# Mutating a minibinder against a Deferribacter DUF3783 protein

A tyrosine stood out on one helix of the target, a DUF3783 domain-containing protein from Deferribacter, with a valine one turn before it and an arginine one turn after. A 65-residue minibinder was modelled across this surface.

Target sequence: MRTTKILVCGMGEIEFGALCKMCEKEKFDEPVIVFEGHKDLLVKDLLKFQPDVENKKATKERMILFNDMPQQEIIRFIETYKKYGFPKPLFCVVTEHNVEWSIEYLLSHLVKEREEVERYHRMRQKR

Starting binder: EIEFMRQDYNIDGKPLIIRFGVDDDGNYFLSIIDPSKPNPKEIKVYLSKEEGDKLFDKTYDLYWR

Folding the sequences together gives this model.
């Protein structure tokens, strides 16, 4: 019945366990993990229910997806996540548009966005 | 157009989108969108180079670095 607030992928079992401990200690909602076997499923469906899948390998890209979460809490999560020393992920907020996308399409989109932002950042430094 | 940051708000059931980015001419903008309308109007406020650079550095450090 409850819709997921923190959806993650691209993590192994041990790392996800550590993330769950962080979330419990720092009073965030319990995160939910999805796997390579879920990649063709839509964000909107995975926020409600994660069907059992055979392929439980981590996705290639690491992502943390926030849903229906106040901006102050999203910022607190990102700062806490970095403080705990976890590897850099793609951070994303669910929107009216991307909620209709598959995890695979969303991840591909985010990689392209990262490339654009990184290119802009490098361009600024050359000036 | 590159979007560096997007914030979705819901204030008493009324959605609001705030965006920060740079346009194709290299100008920094903040924009406000009311997405509840069928043809939503985007209101842009342009930032000075100095203010935009500061906001970009903070945005990059938080979300992208």
């Amino acid at each position: 019945m409850r819709t997921t607030k923190i959806l993650v992928c691209g993590m192994g079992e041990i790392e996800f366990g550590a993330l769950c401990k962080m979330c419990e200690k720092e009073k965030f909602d319990e995160p939910v993990i999805v796997f390579e076997g879920h990649k063709d499923l839509l964000v909107k469906d995975l926020l409600k229910f994660q069907p059992d899948v055979e392929n439980k390998k981590a996705t290639k890209e690491r992502m943390i997806l926030f849903n229906d979460m106040p901006q102050q809490e999203i910022i607190r999560f990102i700062e806490t996540y970095k403080k705990y020393g976890f590897p850099k992920p793609l951070f994303c907020v669910v929107t009216e548009h991307n909620v209709e996308w598959s995890i695979e399409y969303l991840l591909s989109h985010l990689v392209k966005e990262r490339e654009e932002v990184e290119r802009y950042h490098r361009m600024r430094q050359k000036r | 157009e590159i979007e560096f940051m997007r914030q979705d708000y819901n204030i008493d059931g009324k959605p609001l989108i705030i965006r920060f980015g740079v346009d194709d001419d290299g100008n920094y903008f903040l924009s406000i969108i009311d997405p509840s309308k069928p043809n939503p109007k985007e209101i842009k406020v342009y930032l000075s180079k100095e203010e935009g650079d500061k906001l970009f550095d903070k945005t990059y450090d938080l979300y992208w670095r």

All structures and outcomes here were computed rather than measured. Each round was compared with the parent sequence, the best design up to that point. Mutated residues belong to the binder, and their contact partners to the target.

## Round 1: Asp57Gln

Asp57, on the binder's helix, formed a salt bridge with target Arg124. The mutant underperformed badly in silico. It could not be placed reliably on the target, suggesting that a neutral amide was no substitute for the charge.

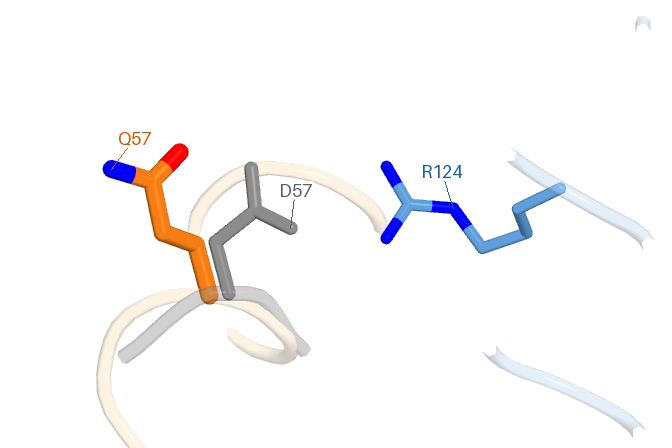
Asp57Gln is overlaid on the parent's pose, with the old side chain gray, the new one orange and target Arg124 blue. These views use one predicted model apiece and draw its polar contacts as dashes; the discussion ignores those that don't recur across predictions.

## Round 2: Leu62Lys

Helical Leu62 lay against target Ile75 and Ile78 and made a backbone hydrogen bond to Lys82. Lysine underperformed. It gained a salt bridge to Glu79 but lost Ile78, so hydrophobic coverage probably mattered more than the added ion pair.

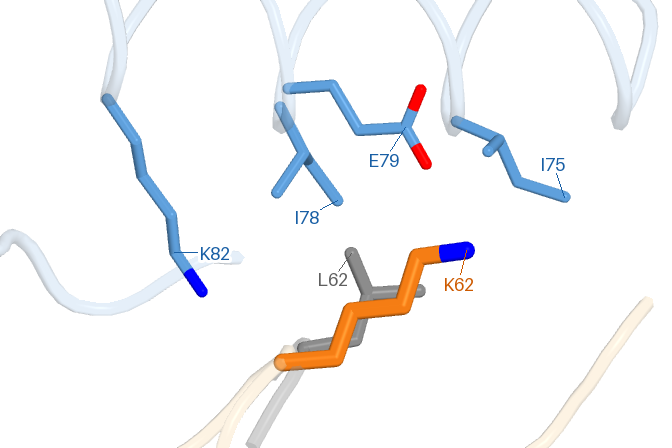
Leu62Lys is shown with target Ile75, Ile78, Glu79 and Lys82.

## Round 3: Asp8Gly and Leu62Ser

Asp8, on the first strand, grazed target Gln71 and Thr95, while Leu62 covered the two isoleucines. The pair underperformed in silico. Gly8 had no stable partner, and Ser62 kept only the backbone bond. Lost hydrophobic packing was again plausible, although glycine may have contributed.

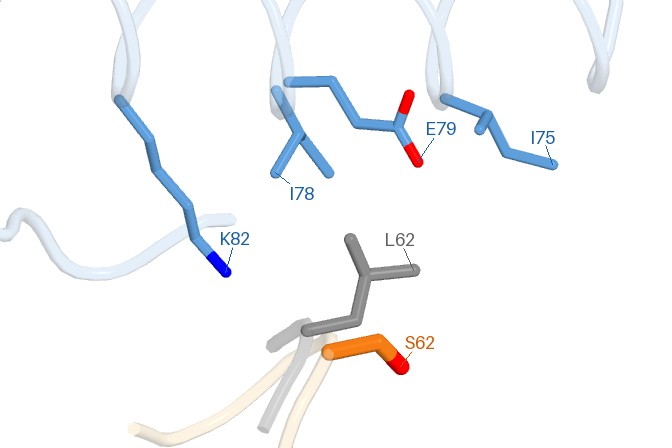
Leu62Ser is shown with target Ile75, Ile78, Glu79 and Lys82.

## Round 4: Asp8Asn

Asp8, loosely touching Gln71 and Thr95, became its amide. This variant outperformed the parent sequence and replaced it. Asn8 made a backbone hydrogen bond to Gln71, and shedding a negative charge near the target loop bearing Glu96 may have helped.

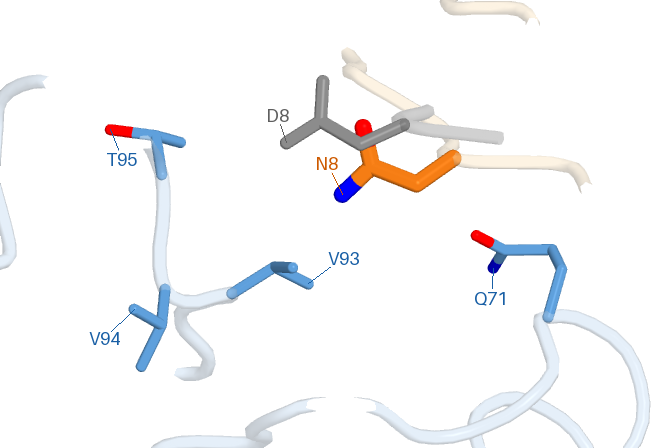
Asp8Asn appears beside target Gln71, Val93, Val94 and Thr95.

## Round 5: Glu3Tyr and Ile33Thr

Glu3, on the first strand, brushed target Val117; Ile33, on the third, had no lasting contact. Together the mutations outperformed in silico, and both were kept. Tyr3 only grazed Glu113 and Val117, as Thr33 did Glu96. Elsewhere, binder Arg6 and Arg19 gained salt bridges to Glu113 and Glu96 respectively, and binder Ile17 met Thr95. The benefit may have been indirect and could not be assigned to either mutation.

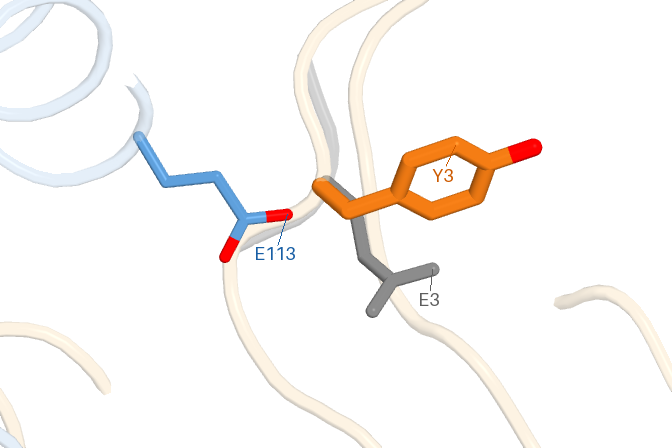
Glu3Tyr appears beside target Glu113.

## Round 6: Phe56Asp and Trp64His

On the helix, Phe56 contacted target Tyr120, His121 and Arg124, while Trp64 covered Glu113, Arg114 and Val117. The double mutant underperformed severely. No reliable complex emerged, perhaps because two large aromatic surfaces had given way to smaller polar groups.

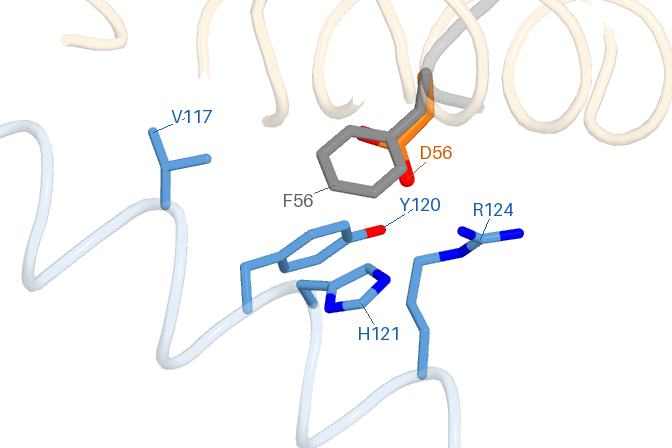
Phe56Asp is overlaid on the parent's pose near target Val117, Tyr120, His121 and Arg124.

## Round 7: Asn8Gly and Tyr60Phe

Asn8 now engaged target Gln71, Val93 and Val94. Helical Tyr60 rested on Val117, Glu118 and His121, hydrogen bonding to the glutamate. The variant underperformed by a wide margin. Phe60 preserved the packing without the bond, and Gly8 merely skimmed Val93. Either loss could have been responsible.

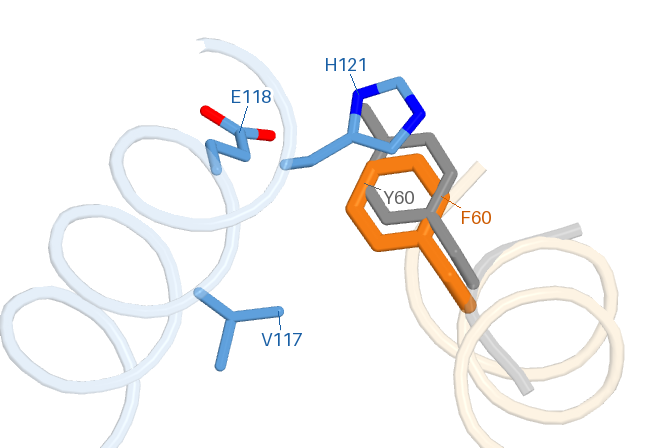
Tyr60Phe is shown with target Val117, Glu118 and His121.

## Round 8: Tyr28Trp

Tyr28, on the third strand, leaned on target Tyr120 and hydrogen bonded to it and Arg124. In silico, tryptophan greatly underperformed. It still touched Tyr120 but made neither bond, implying that a larger ring could not replace a well-placed hydroxyl.

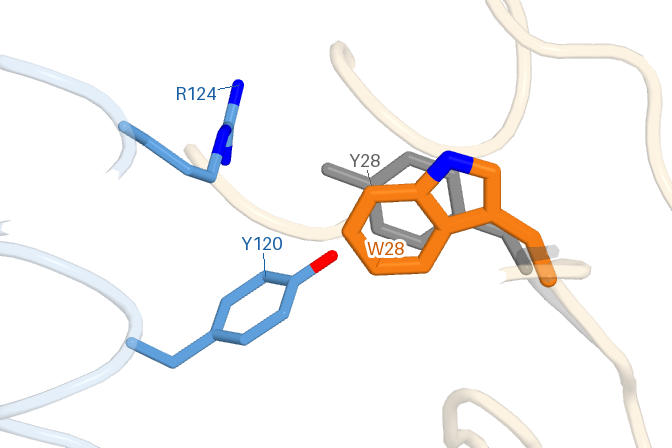
Tyr28Trp appears beside target Tyr120 and Arg124.

## Round 9: Asn8Asp and Ile17Lys

Asn8 contacted target Gln71, Val93 and Val94, and Ile17, on the second strand, touched Thr95. This combination underperformed. Asp8 shifted to Thr95 and the Glu96 backbone, while Lys17 gained a salt bridge to Glu96 as binder Arg19 lost its own. Exchanging bridges may have gained little, and restoring aspartate undid an earlier improvement.

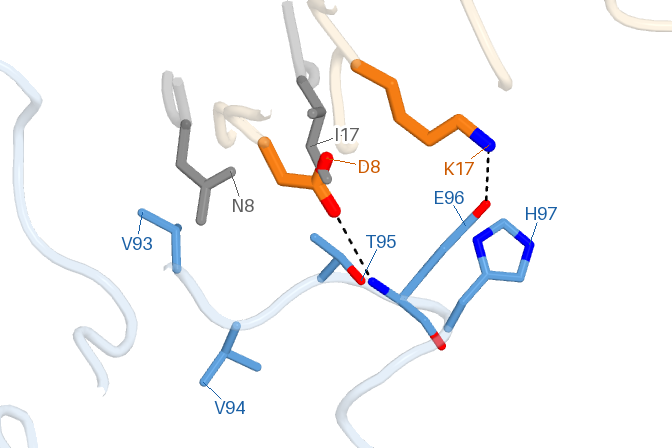
Asn8Asp and Ile17Lys are shown with target Val93 through His97.

## Round 10: Pro35Ala and Trp64Tyr

Loop residue Pro35 touched target Glu96. Trp64 covered Glu113, Arg114 and Val117, with a backbone hydrogen bond to Lys88. The mutant outperformed in silico and became the parent sequence. Ala35 retained Glu96, and Tyr64 kept every partner except Glu113. Binder Asn8, Pro15 and Ile17 gained packing along Thr95 to His97, although other contacts lapsed, including Asn8's bond to Gln71. These exchanges gave no clear explanation.

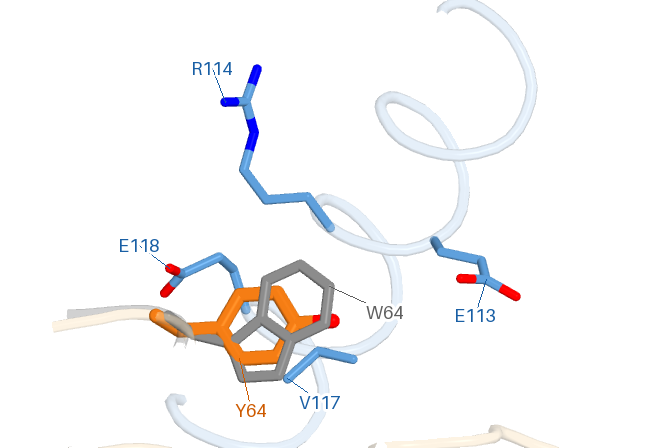
Trp64Tyr is shown with target Glu113, Arg114, Val117 and Glu118.

## Round 11: Ile17Thr

Ile17 lay against target Thr95 and His97. Threonine roughly matched the parent sequence and was not adopted. It hydrogen bonded to Glu96, which also regained its bridge with binder Arg19, so polar contacts apparently offset lost packing.

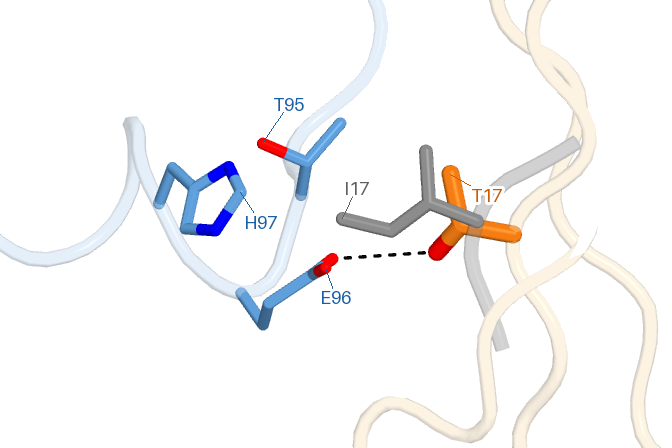
Ile17Thr appears beside target Thr95, Glu96 and His97.

## Round 12: Phe4Tyr and Tyr63Phe

Phe4, on the first strand, contacted target Val117 and Tyr120; helical Tyr63 touched Ile78 and hydrogen bonded to Gln71. The pair underperformed heavily. Both rings kept their packing, but the Gln71 bond vanished and binder Ile2 slipped off Glu116 and Tyr120. Either the added or the removed hydroxyl might have been costly.

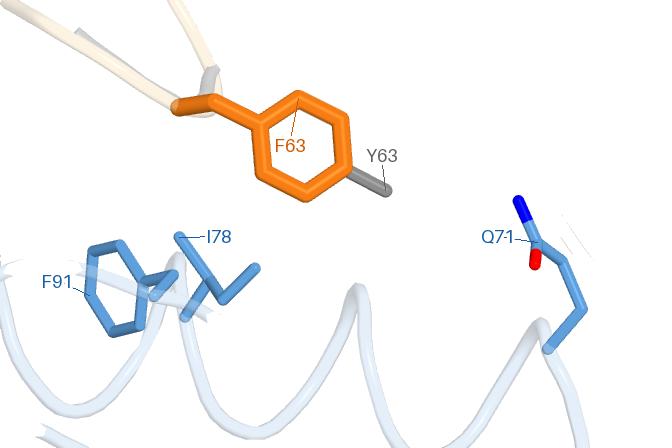
Tyr63Phe is shown with target Gln71, Ile78 and Phe91.

## Round 13: Ile2Val and Phe4Tyr

Strand neighbours Ile2 and Phe4 shared target Val117 and Tyr120, with Ile2 also reaching Glu116. In silico, the variant underperformed sharply. Val2 only brushed Glu116, while Tyr4 kept the ring's contacts. Both variants containing Phe4Tyr lost packing at position 2, casting suspicion on the hydroxyl, though it was never tested alone.

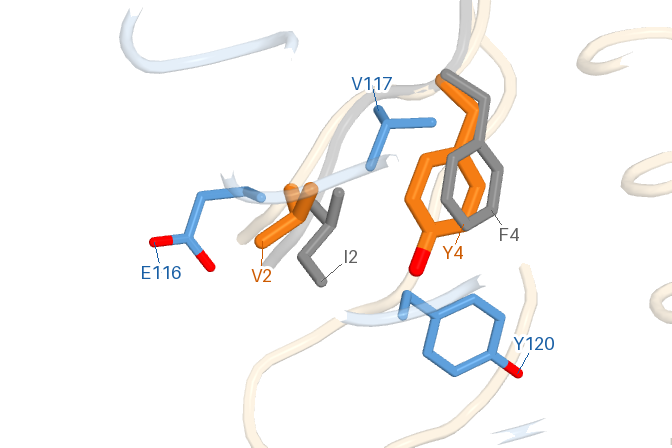
Ile2Val and Phe4Tyr appear beside target Glu116, Val117 and Tyr120.

## Round 14: Ile17Thr and Ala35Pro

Ile17 touched target Thr95 and His97, and Ala35 touched Glu96. The result was about level with the parent sequence, which stayed. Thr17 grazed Glu96 and Pro35 rested against it. Since Ile17Thr alone was also neutral, position 35 seemed to matter little, pointing to Trp64Tyr as the likelier source of the gain in round 10.

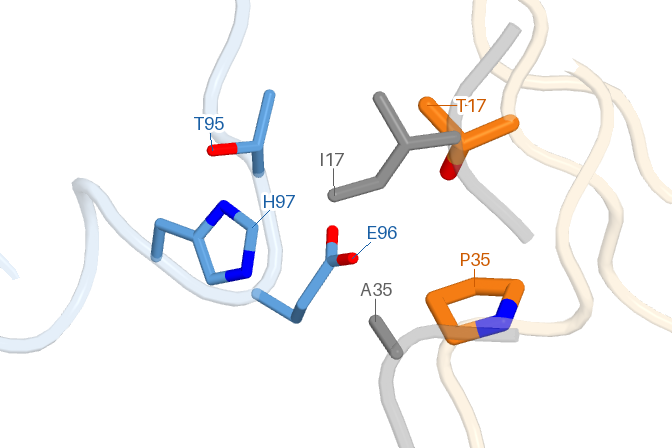
Ile17Thr and Ala35Pro are shown with target Thr95, Glu96 and His97.

## Round 15: Asp53Asn and Phe56Arg

Helical Asp53 formed a salt bridge with target Arg124, and Phe56 covered Tyr120, His121 and Arg124. These mutations greatly underperformed. Asn53 scarcely reached Arg124, while Arg56 kept the packing but brought a positive charge close to it. Lost attraction and added repulsion were both plausible causes.

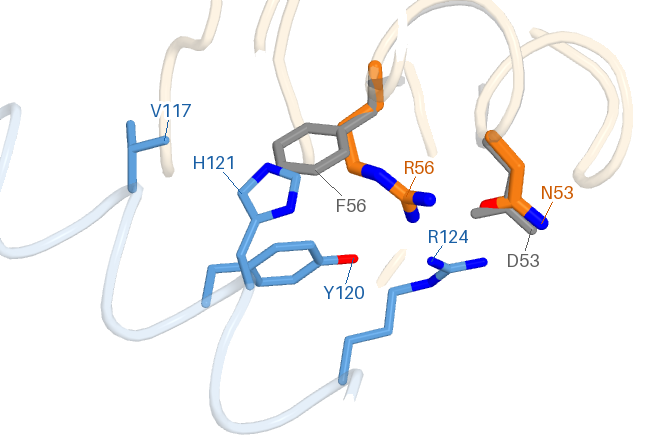
Asp53Asn and Phe56Arg appear with target Val117, Tyr120, His121 and Arg124.

## Round 16: Ile2Arg and Tyr63His

Ile2 contacted target Glu116, Val117 and Tyr120, while Tyr63 engaged Gln71 and Ile78. The variant underperformed markedly in silico. Arg2 only skimmed Tyr120, and His63 made glancing contacts around Ile78 and Phe91. Packing had loosened in separate patches, and either might explain the drop.

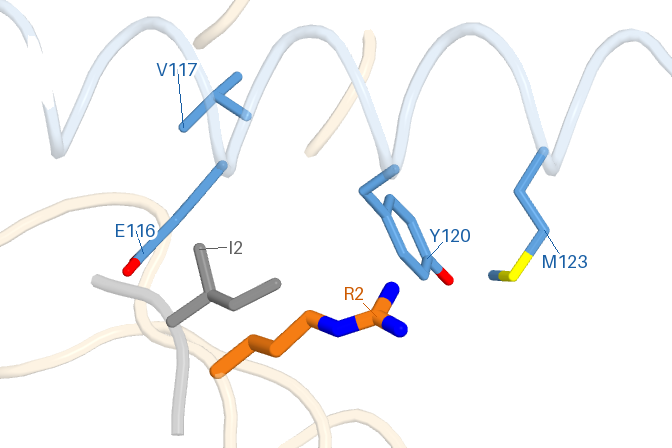
Ile2Arg is shown with target Glu116, Val117, Tyr120 and Met123.

## The resulting design

The best design came from round 10. Carrying Glu3Tyr, Asp8Asn, Ile33Thr, Pro35Ala and Trp64Tyr, it far outperformed the start in silico, with a confidently predicted interface.

Final binder: EIYFMRQNYNIDGKPLIIRFGVDDDGNYFLSITDASKPNPKEIKVYLSKEEGDKLFDKTYDLYYR

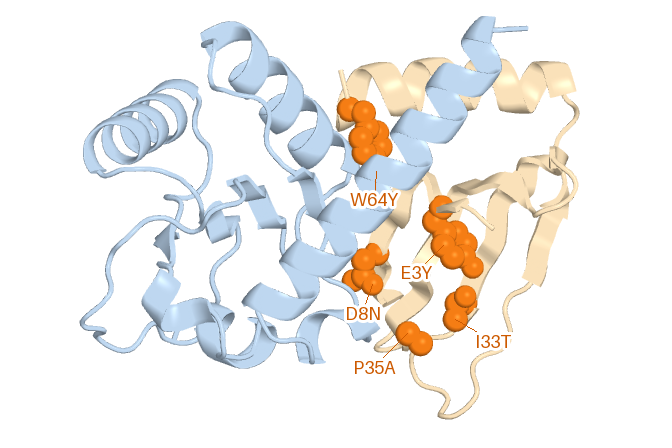
The final complex shows the target in pale blue, the binder in pale orange and mutated side chains as orange spheres.

## What this target wants from a binder

The predictions favored hydrophobic cover around target Val117 and Tyr120, supplied by binder Ile2, Phe4 and Phe56, and over target Ile75 and Ile78, supplied by Leu62. They favored acidic residues at binder positions 53 and 57, facing target Arg124, and tyrosines at 28, 60 and 63, hydrogen bonding to target Tyr120, Glu118 and Gln71 respectively. Of these positions, only 28, 57 and 62 were tested singly.

Asparagine was preferred to aspartate at binder position 8, and tyrosine probably to tryptophan at 64, while 17 and 35 tolerated some change. The predictions argued against positive charge beside target Arg124, trading core hydrophobic packing for polar groups, and assuming that aromatic residues are interchangeable.